# Fitting a minibinder to an ankyrin repeat surface

The site on this ankyrin repeat protein posed a problem of mixed chemistry. Tyrosine rings lay among charged side chains and polar loops, so a binder had to cover greasy patches without stranding groups that need a hydrogen-bond partner.

Target sequence: MCHAAANGHLEVLKYARAKGCPWGQNTCHAAAASGHLEVLKYAHENDCQWGQGTCECAAYYGHLECIKYAHENHCPWDDKTLNLAAANGHVECLKYAHENGCPWDDTGRAIYKAAVNGHLTCLKYARENGCPWNEYVCEAAASSGDLEVLQYATGMAENQP

The starting binder had 63 residues, forming two helices and a tail: HYNNMSRAERRRADRALKLAMRLFKIVKKLLKKTKSKKLRKILKKIIKKLLKFIKNAPDYPPQ

Backbone model:
């Protein structure tokens, strides 16, 4: 079931389910990770379980429509969703999740990971929208090799109270 | 892009990261409440070690 979902093989998935093949959360995770929205919809509509991992997988790989569908249908999420979107530069996933109530973690991992991986738009969004600052963000920006990210992060540090 | 860690190793790493993040929150609260110079110095050291672990932890999607 997971491989069919990961590869978008909706008709294979339908056939296997009609024959009573079992499935679990990994089916929804695989569909979300691979951006196969129609597979994710089918799985959820047919009682496939999901959890925080569905949104986390979609955020890691940048599949905004999977995150929207999952959240609109009450799939749980946690601060790891924001961390993974920020770490991988998926600013639209980051914005959607945060604006719909997904919390920042208290360590500032999202802003740190955006900085270290050179994701300026995620870094700006996190700073402007209340992601906790930590002492490692400027070091992270320097290690990214992205001058624009470093210039932004150093300007941020100078403006801290 | 994953490294070559097994699925079980990735699960353990994810659990360790979540624990470290919870401990960071606890120690930060204790630091705000603690007035002893000695204890504050120890708590700040623990916070630095936790943040170093957290920043270096790899990013894994769910299995």
């Amino acid at each position: 079931m997971c491989h069919a979902a990961a590869n978008g093989h909706l008709e294979v998935l339908k056939y296997a389910r009609a024959k009573g093949c079992p499935w679990g959360q990994n089916t929804c995770h695989a569909a979300a990770a691979s951006g196969h929205l129609e597979v994710l919809k089918y799985a959820h509509e047919n009682d496939c379980q999901w959890g925080q991992g569905t949104c986390e997988c979609a955020a890691y790989y940048g599949h905004l429509e999977c995150i929207k569908y999952a959240h609109e249908n009450h799939c749980p999420w946690d601060d790891k969703t924001l961390n993974l979107a920020a770490a991988n530069g998926h600013v639209e996933c980051l914005k959607y999740a945060h604006e719909n109530g997904c919390p920042w973690d208290d360590t500032g991992r999202a802003i740190y990971k955006a900085a270290v991986n050179g994701h300026l738009t995620c870094l700006k969004y996190a700073r402007e929208n209340g992601c906790p600052w930590n002492e490692y963000v400027c070091e992270a920006a320097a290690s990214s090799g992205d001058l624009e990210v470093l210039q932004y992060a150093t300007g941020m540090a100078e403006n801290q109270p | 892009h994953y490294n070559n860690m097994s699925r079980a190793e990735r699960r353990r790493a994810d659990r360790a990261l979540k624990l470290a993040m919870r401990l960071f929150k606890i120690v930060k609260k204790l630091l705000k409440k603690t007035k002893s110079k000695k204890l504050r110095k120890i708590l700040k050291k623990i916070i630095k070690k936790l943040l170093k672990f957290i920043k270096n932890a790899p990013d894994y999607p769910p299995q």

All structures and binding outcomes here were computed, and none was measured. Each mutant was built from the running best, initially the starting design, and compared with it.

## F24→L

F24, in the binder's first helix, rested against the target's loop residues D106 and T107. Leucine was predicted to weaken binding. No reliable bound arrangement emerged, perhaps because a branched side chain covers this loop less well than a flat ring.

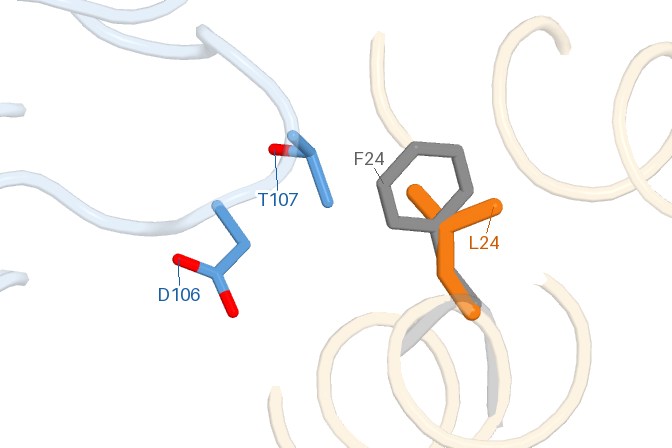
F24→L laid onto the earlier design's pose near D106 and T107, with the old side chain gray, the new one orange and target residues blue. In every panel, a dashed line is a polar contact in that particular model; only those that persist from model to model count as bonds in the text.

## L17→Q

On the same helix, L17 lay against the target's R109. The glutamine mutant ranked worse and could not be placed with confidence. Arginine has a greasy stem beneath its charged tip, which may favor a nonpolar neighbor.

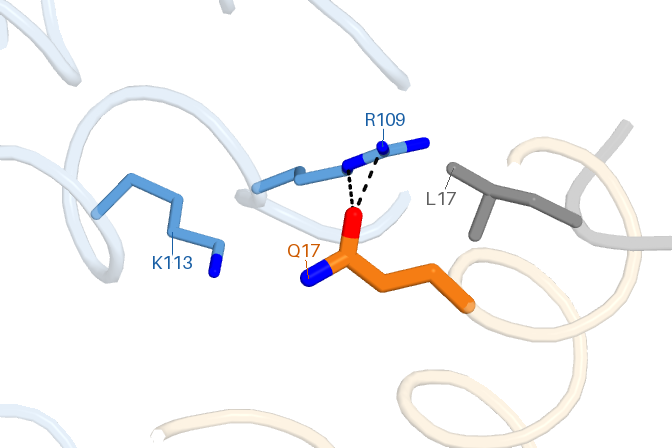
L17→Q beside target R109 and K113.

## P61→R and Q63→Y

In the binder's tail, P61 touched the target's Y60 and Y61, while Q63 grazed its N26 and H29. Together the edits were predicted to weaken binding. The complex was too uncertain to interpret, and neither edit could be blamed alone.

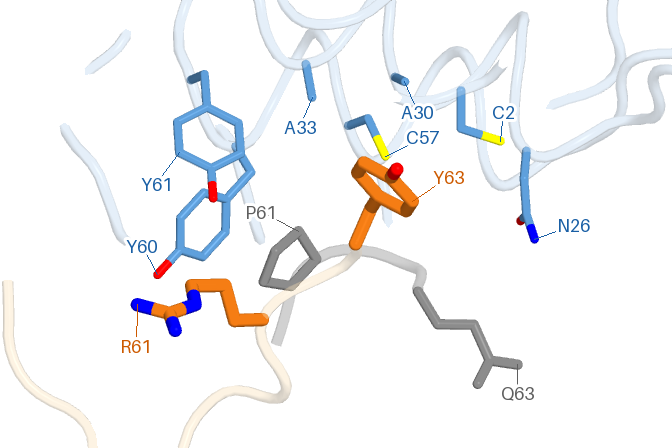
P61→R and Q63→Y near target N26, C57, Y60 and Y61.

## K55→R and A57→S

K55, in the binder's second helix, contacted target Y112 and Y136, formed a salt bridge with E139 and made a backbone hydrogen bond to K113. Binder A57 made backbone hydrogen bonds to R109 and K113. Both edits were chemically modest, yet the pair ranked worse. Without a dependable pose, the cause remained unclear.

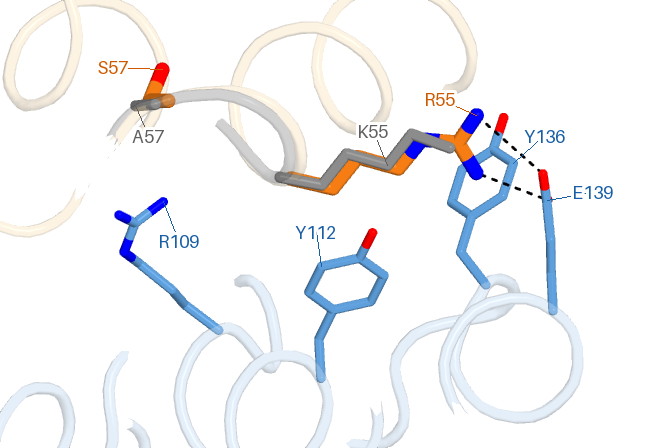
K55→R and A57→S with target R109, Y112, Y136 and E139.

## K55→Y

Here K55, with its contacts to target Y112, Y136, K113 and E139, was changed alone. Tyrosine was predicted to strengthen binding greatly, and this mutant became the running best.

Y55 gave up the E139 salt bridge but kept the other partners. It also leaned on target T107 and R109 and hydrogen-bonded to N134 and the T107 backbone. Elsewhere, binder M21 reached R109 and L51 left Y136. A rigid ring with a polar tip probably suited this partly aromatic, partly polar niche better than a flexible charge.

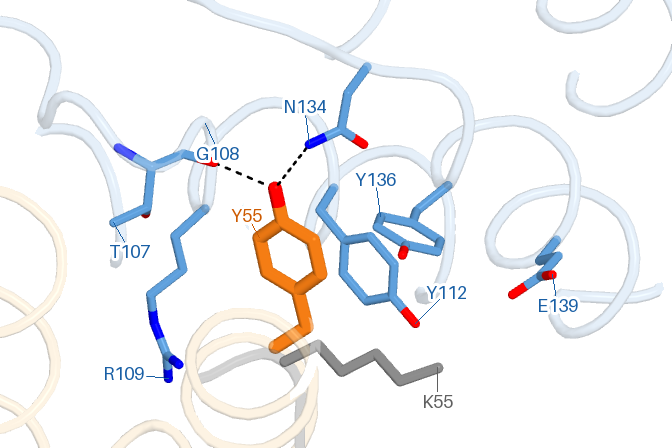
K55→Y among target T107, R109, Y112, N134, Y136 and E139.

## F24→Y and Y55→H

Binder F24 covered target D106 and T107, and Y55 filled the niche between T107, R109, Y112, N134 and Y136. The double mutant ranked worse. Y24 kept the old contacts and H55 kept the hydrogen bonds, but both H55 and binder M21 lost touch with R109. The smaller ring may have filled the space less fully, although the added hydroxyl at 24 could also have contributed.

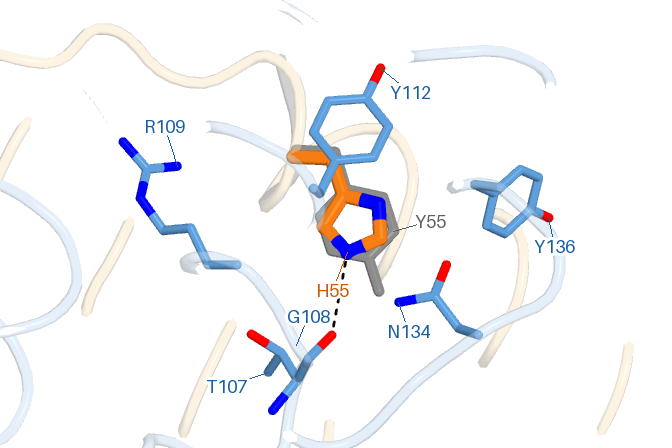
Y55→H with target T107, R109, Y112, N134 and Y136.

## F24→N

The binder's ring against target D106 and T107 was replaced by a small amide. Predicted binding weakened. N24 only brushed T107, and a new hydrogen bond from binder K28 to the D106 backbone did not compensate. As with leucine, the loop probably lost useful cover.

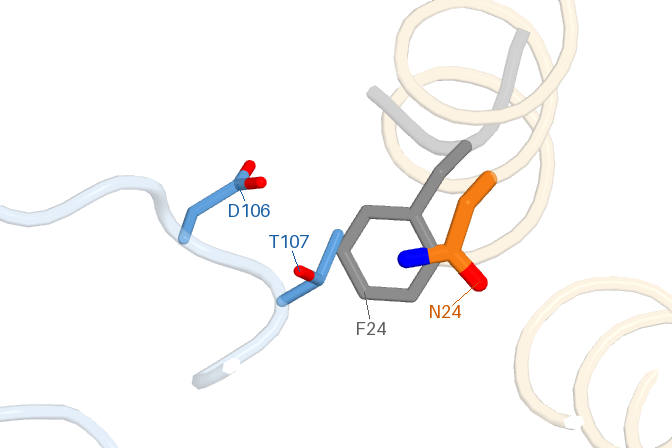
F24→N beside target D106 and T107.

## K48→R

K48, in the binder's second helix, lay along target Y136. Arginine left the ranking essentially unchanged and was not kept. R48 scarcely reached the ring, suggesting that this contact mattered little.

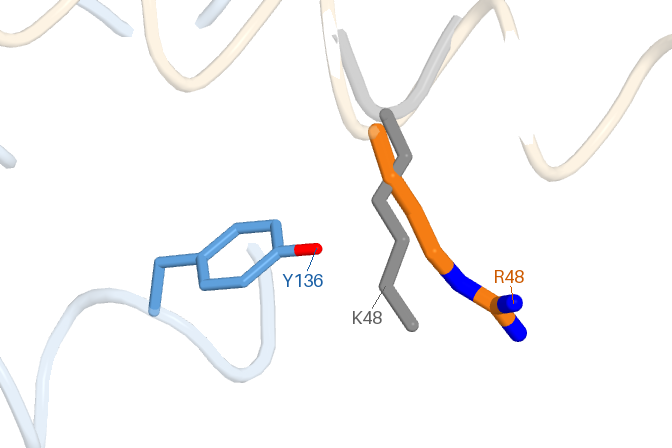
K48→R beside target Y136.

## Y55→V

Binder Y55 lay against target T107, R109, Y112 and Y136 and hydrogen-bonded to N134 and the T107 backbone. With valine, the design ranked worse. V55 still touched both tyrosines but was evidently too short to reach T107 or R109, and its side chain could form no hydrogen bonds. Other contacts shifted too, and the salt bridge from binder D14 to target K80 disappeared.

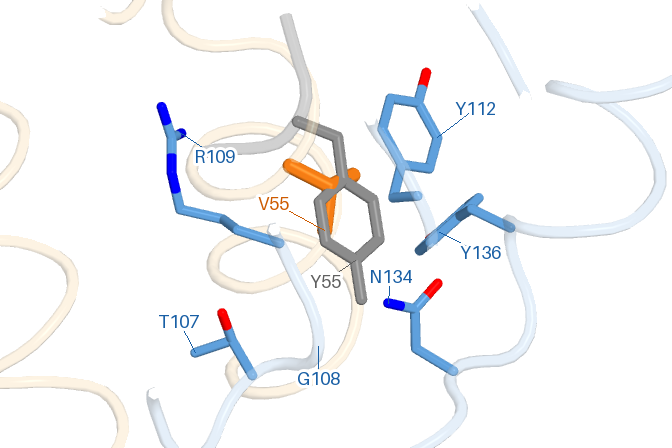
Y55→V among target T107, R109, Y112, N134 and Y136.

## Y55→W

The same binder tyrosine, nestled between the target's T107 loop and its Y112 and Y136, became tryptophan. This was predicted to weaken binding sharply. No trustworthy pose was found, and the double ring may simply have been too bulky.

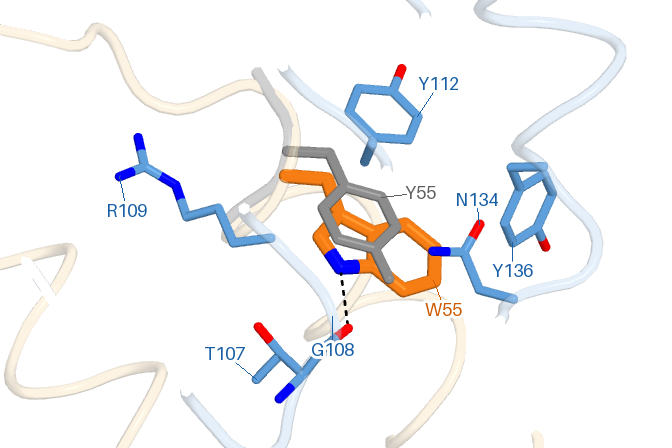
Y55→W with target T107, R109, Y112, N134 and Y136.

## A57→L and P61→A

Binder A57 made backbone hydrogen bonds to target R109 and K113, and P61 sat against target Y60 and Y61. The combination ranked worse. L57 and the binder's I54 both lost their bonds to R109, while A61 exchanged target Y61 for C57. Extra bulk at 57 may have displaced the backbone, or alanine may have covered too little at 61.

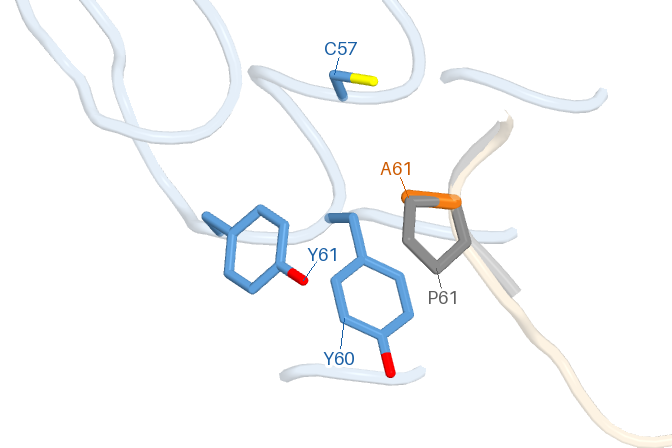
P61→A near target C57, Y60 and Y61.

## I54→Y

I54, in the binder's second helix, touched target T107 and R109 and made a backbone hydrogen bond to R109. Tyrosine ranked far worse. Y54 kept those contacts and added a hydrogen bond to target D105, but binder L17 and M21 lost R109, and F24 lost D106. The larger side chain probably pushed the first helix away, a reminder that a local gain can cost more elsewhere.

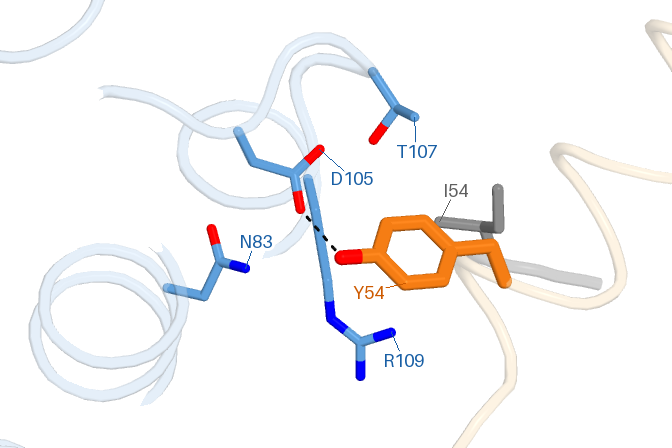
I54→Y with target N83, D105, T107 and R109.

## D59→W

In the binder's tail, D59 touched target A87 and formed salt bridges with R109 and K113. Predicted binding weakened greatly with tryptophan. W59 contacted N83, L84, R109 and K113, but the salt bridges vanished, as did backbone hydrogen bonds from binder A57 to K113 and P58 to R109. Added surface apparently could not replace a negative charge between two positive ones.

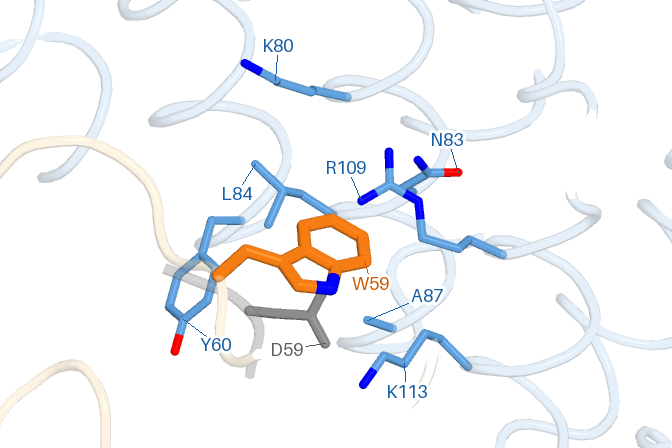
D59→W among target N83, L84, A87, R109 and K113.

## I54→V

Binder I54, against target T107 and R109, was shortened by one carbon. The mutant ranked better and became the running best, retaining Y55. V54 kept the same contacts, including the backbone hydrogen bond, and binder L51 regained target Y136. Taken with the tyrosine result, this suggested a tight spot where less bulk let the helix settle.

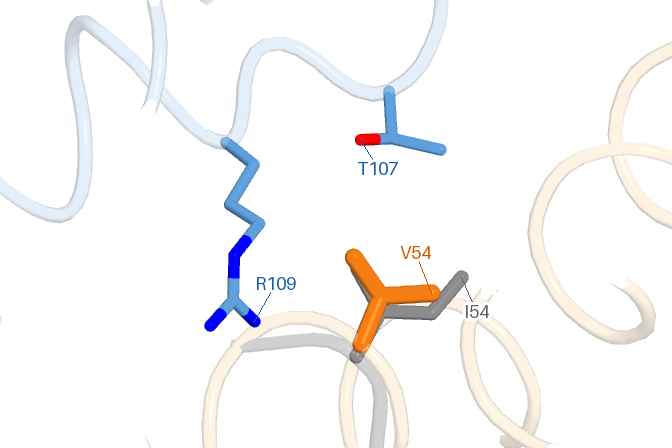
I54→V beside target T107 and R109.

## Y55→F

Binder Y55, hydrogen-bonded to target N134 and the T107 backbone, lost only its hydroxyl. The edit was predicted to weaken binding. F55 still contacted T107, R109, Y112 and Y136, and also lay against G108 and N134, but both side-chain hydrogen bonds were gone. This was the cleanest evidence that the polar tip mattered.

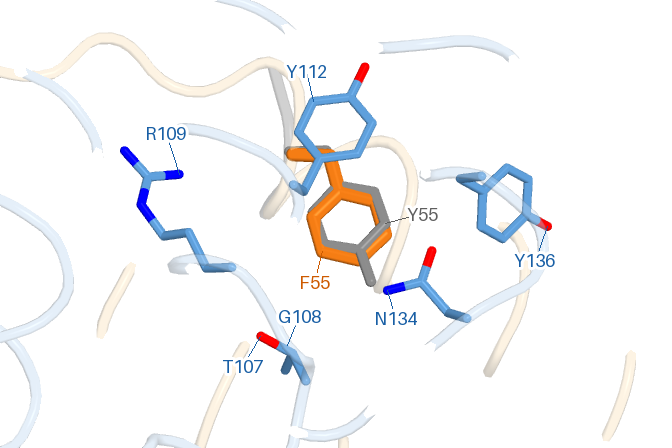
Y55→F among target T107, G108, R109, Y112, N134 and Y136.

## P61→I and Q63→V

Binder P61 rested on target Y60 and Y61, and Q63 made only glancing contact with N26. The pair was predicted to strengthen binding and joined the running best.

I61 kept both tyrosines and added target E56, C57 and L84, while V63 settled against H29 and C57. The binder's Y60 gained a backbone hydrogen bond to K80. Broader nonpolar contact probably outweighed lost backbone bonds at binder positions 55, 57 and 58, and binder K18's approach to the like-charged K80. Neither edit could be credited separately.

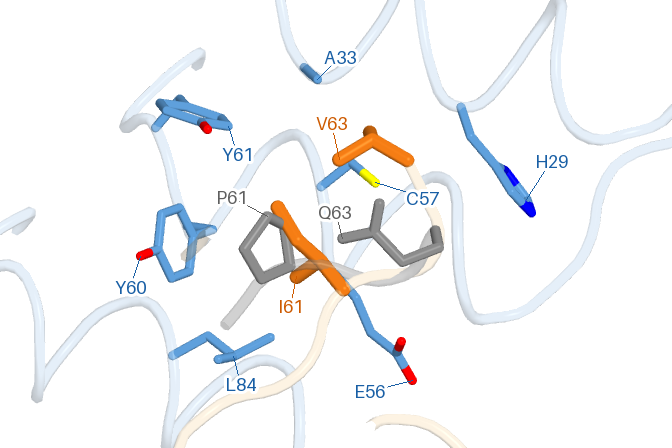
P61→I and Q63→V with target H29, E56, C57, Y60, Y61 and L84.

## The overall best design

The best design carried I54→V, K55→Y, P61→I and Q63→V. It ranked far better than the start, and its interface was predicted with confidence.

Final sequence: HYNNMSRAERRRADRALKLAMRLFKIVKKLLKKTKSKKLRKILKKIIKKLLKFVYNAPDYIPV

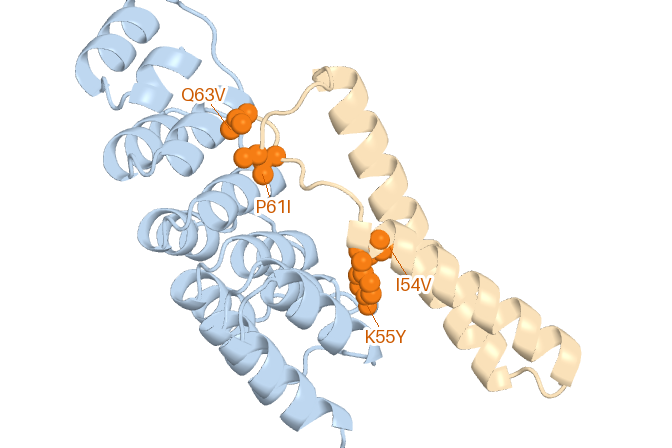
The final complex, with the target pale blue, the binder pale orange and side chains that differ from the start as orange spheres.

## What this target wants from a binder

The predictions favored tyrosine at binder position 55, with its ring against target R109, Y112 and Y136 and its hydroxyl bonded to N134 and the T107 backbone. Valine, phenylalanine and tryptophan all did worse there. Position 54 did best with a small branched side chain beside T107 and R109, and 59 with aspartate to pair with R109.

In the first helix, the predictions favored keeping phenylalanine at 24 over target D106 and T107, and leucine rather than glutamine at 17. In the tail, they favored isoleucine at 61 together with valine at 63, covering the target's H29, C57, Y60, Y61 and L84. Above all, they argued against oversized rings at 54, 55 and 59, and against trading away the charge at 59 for extra surface.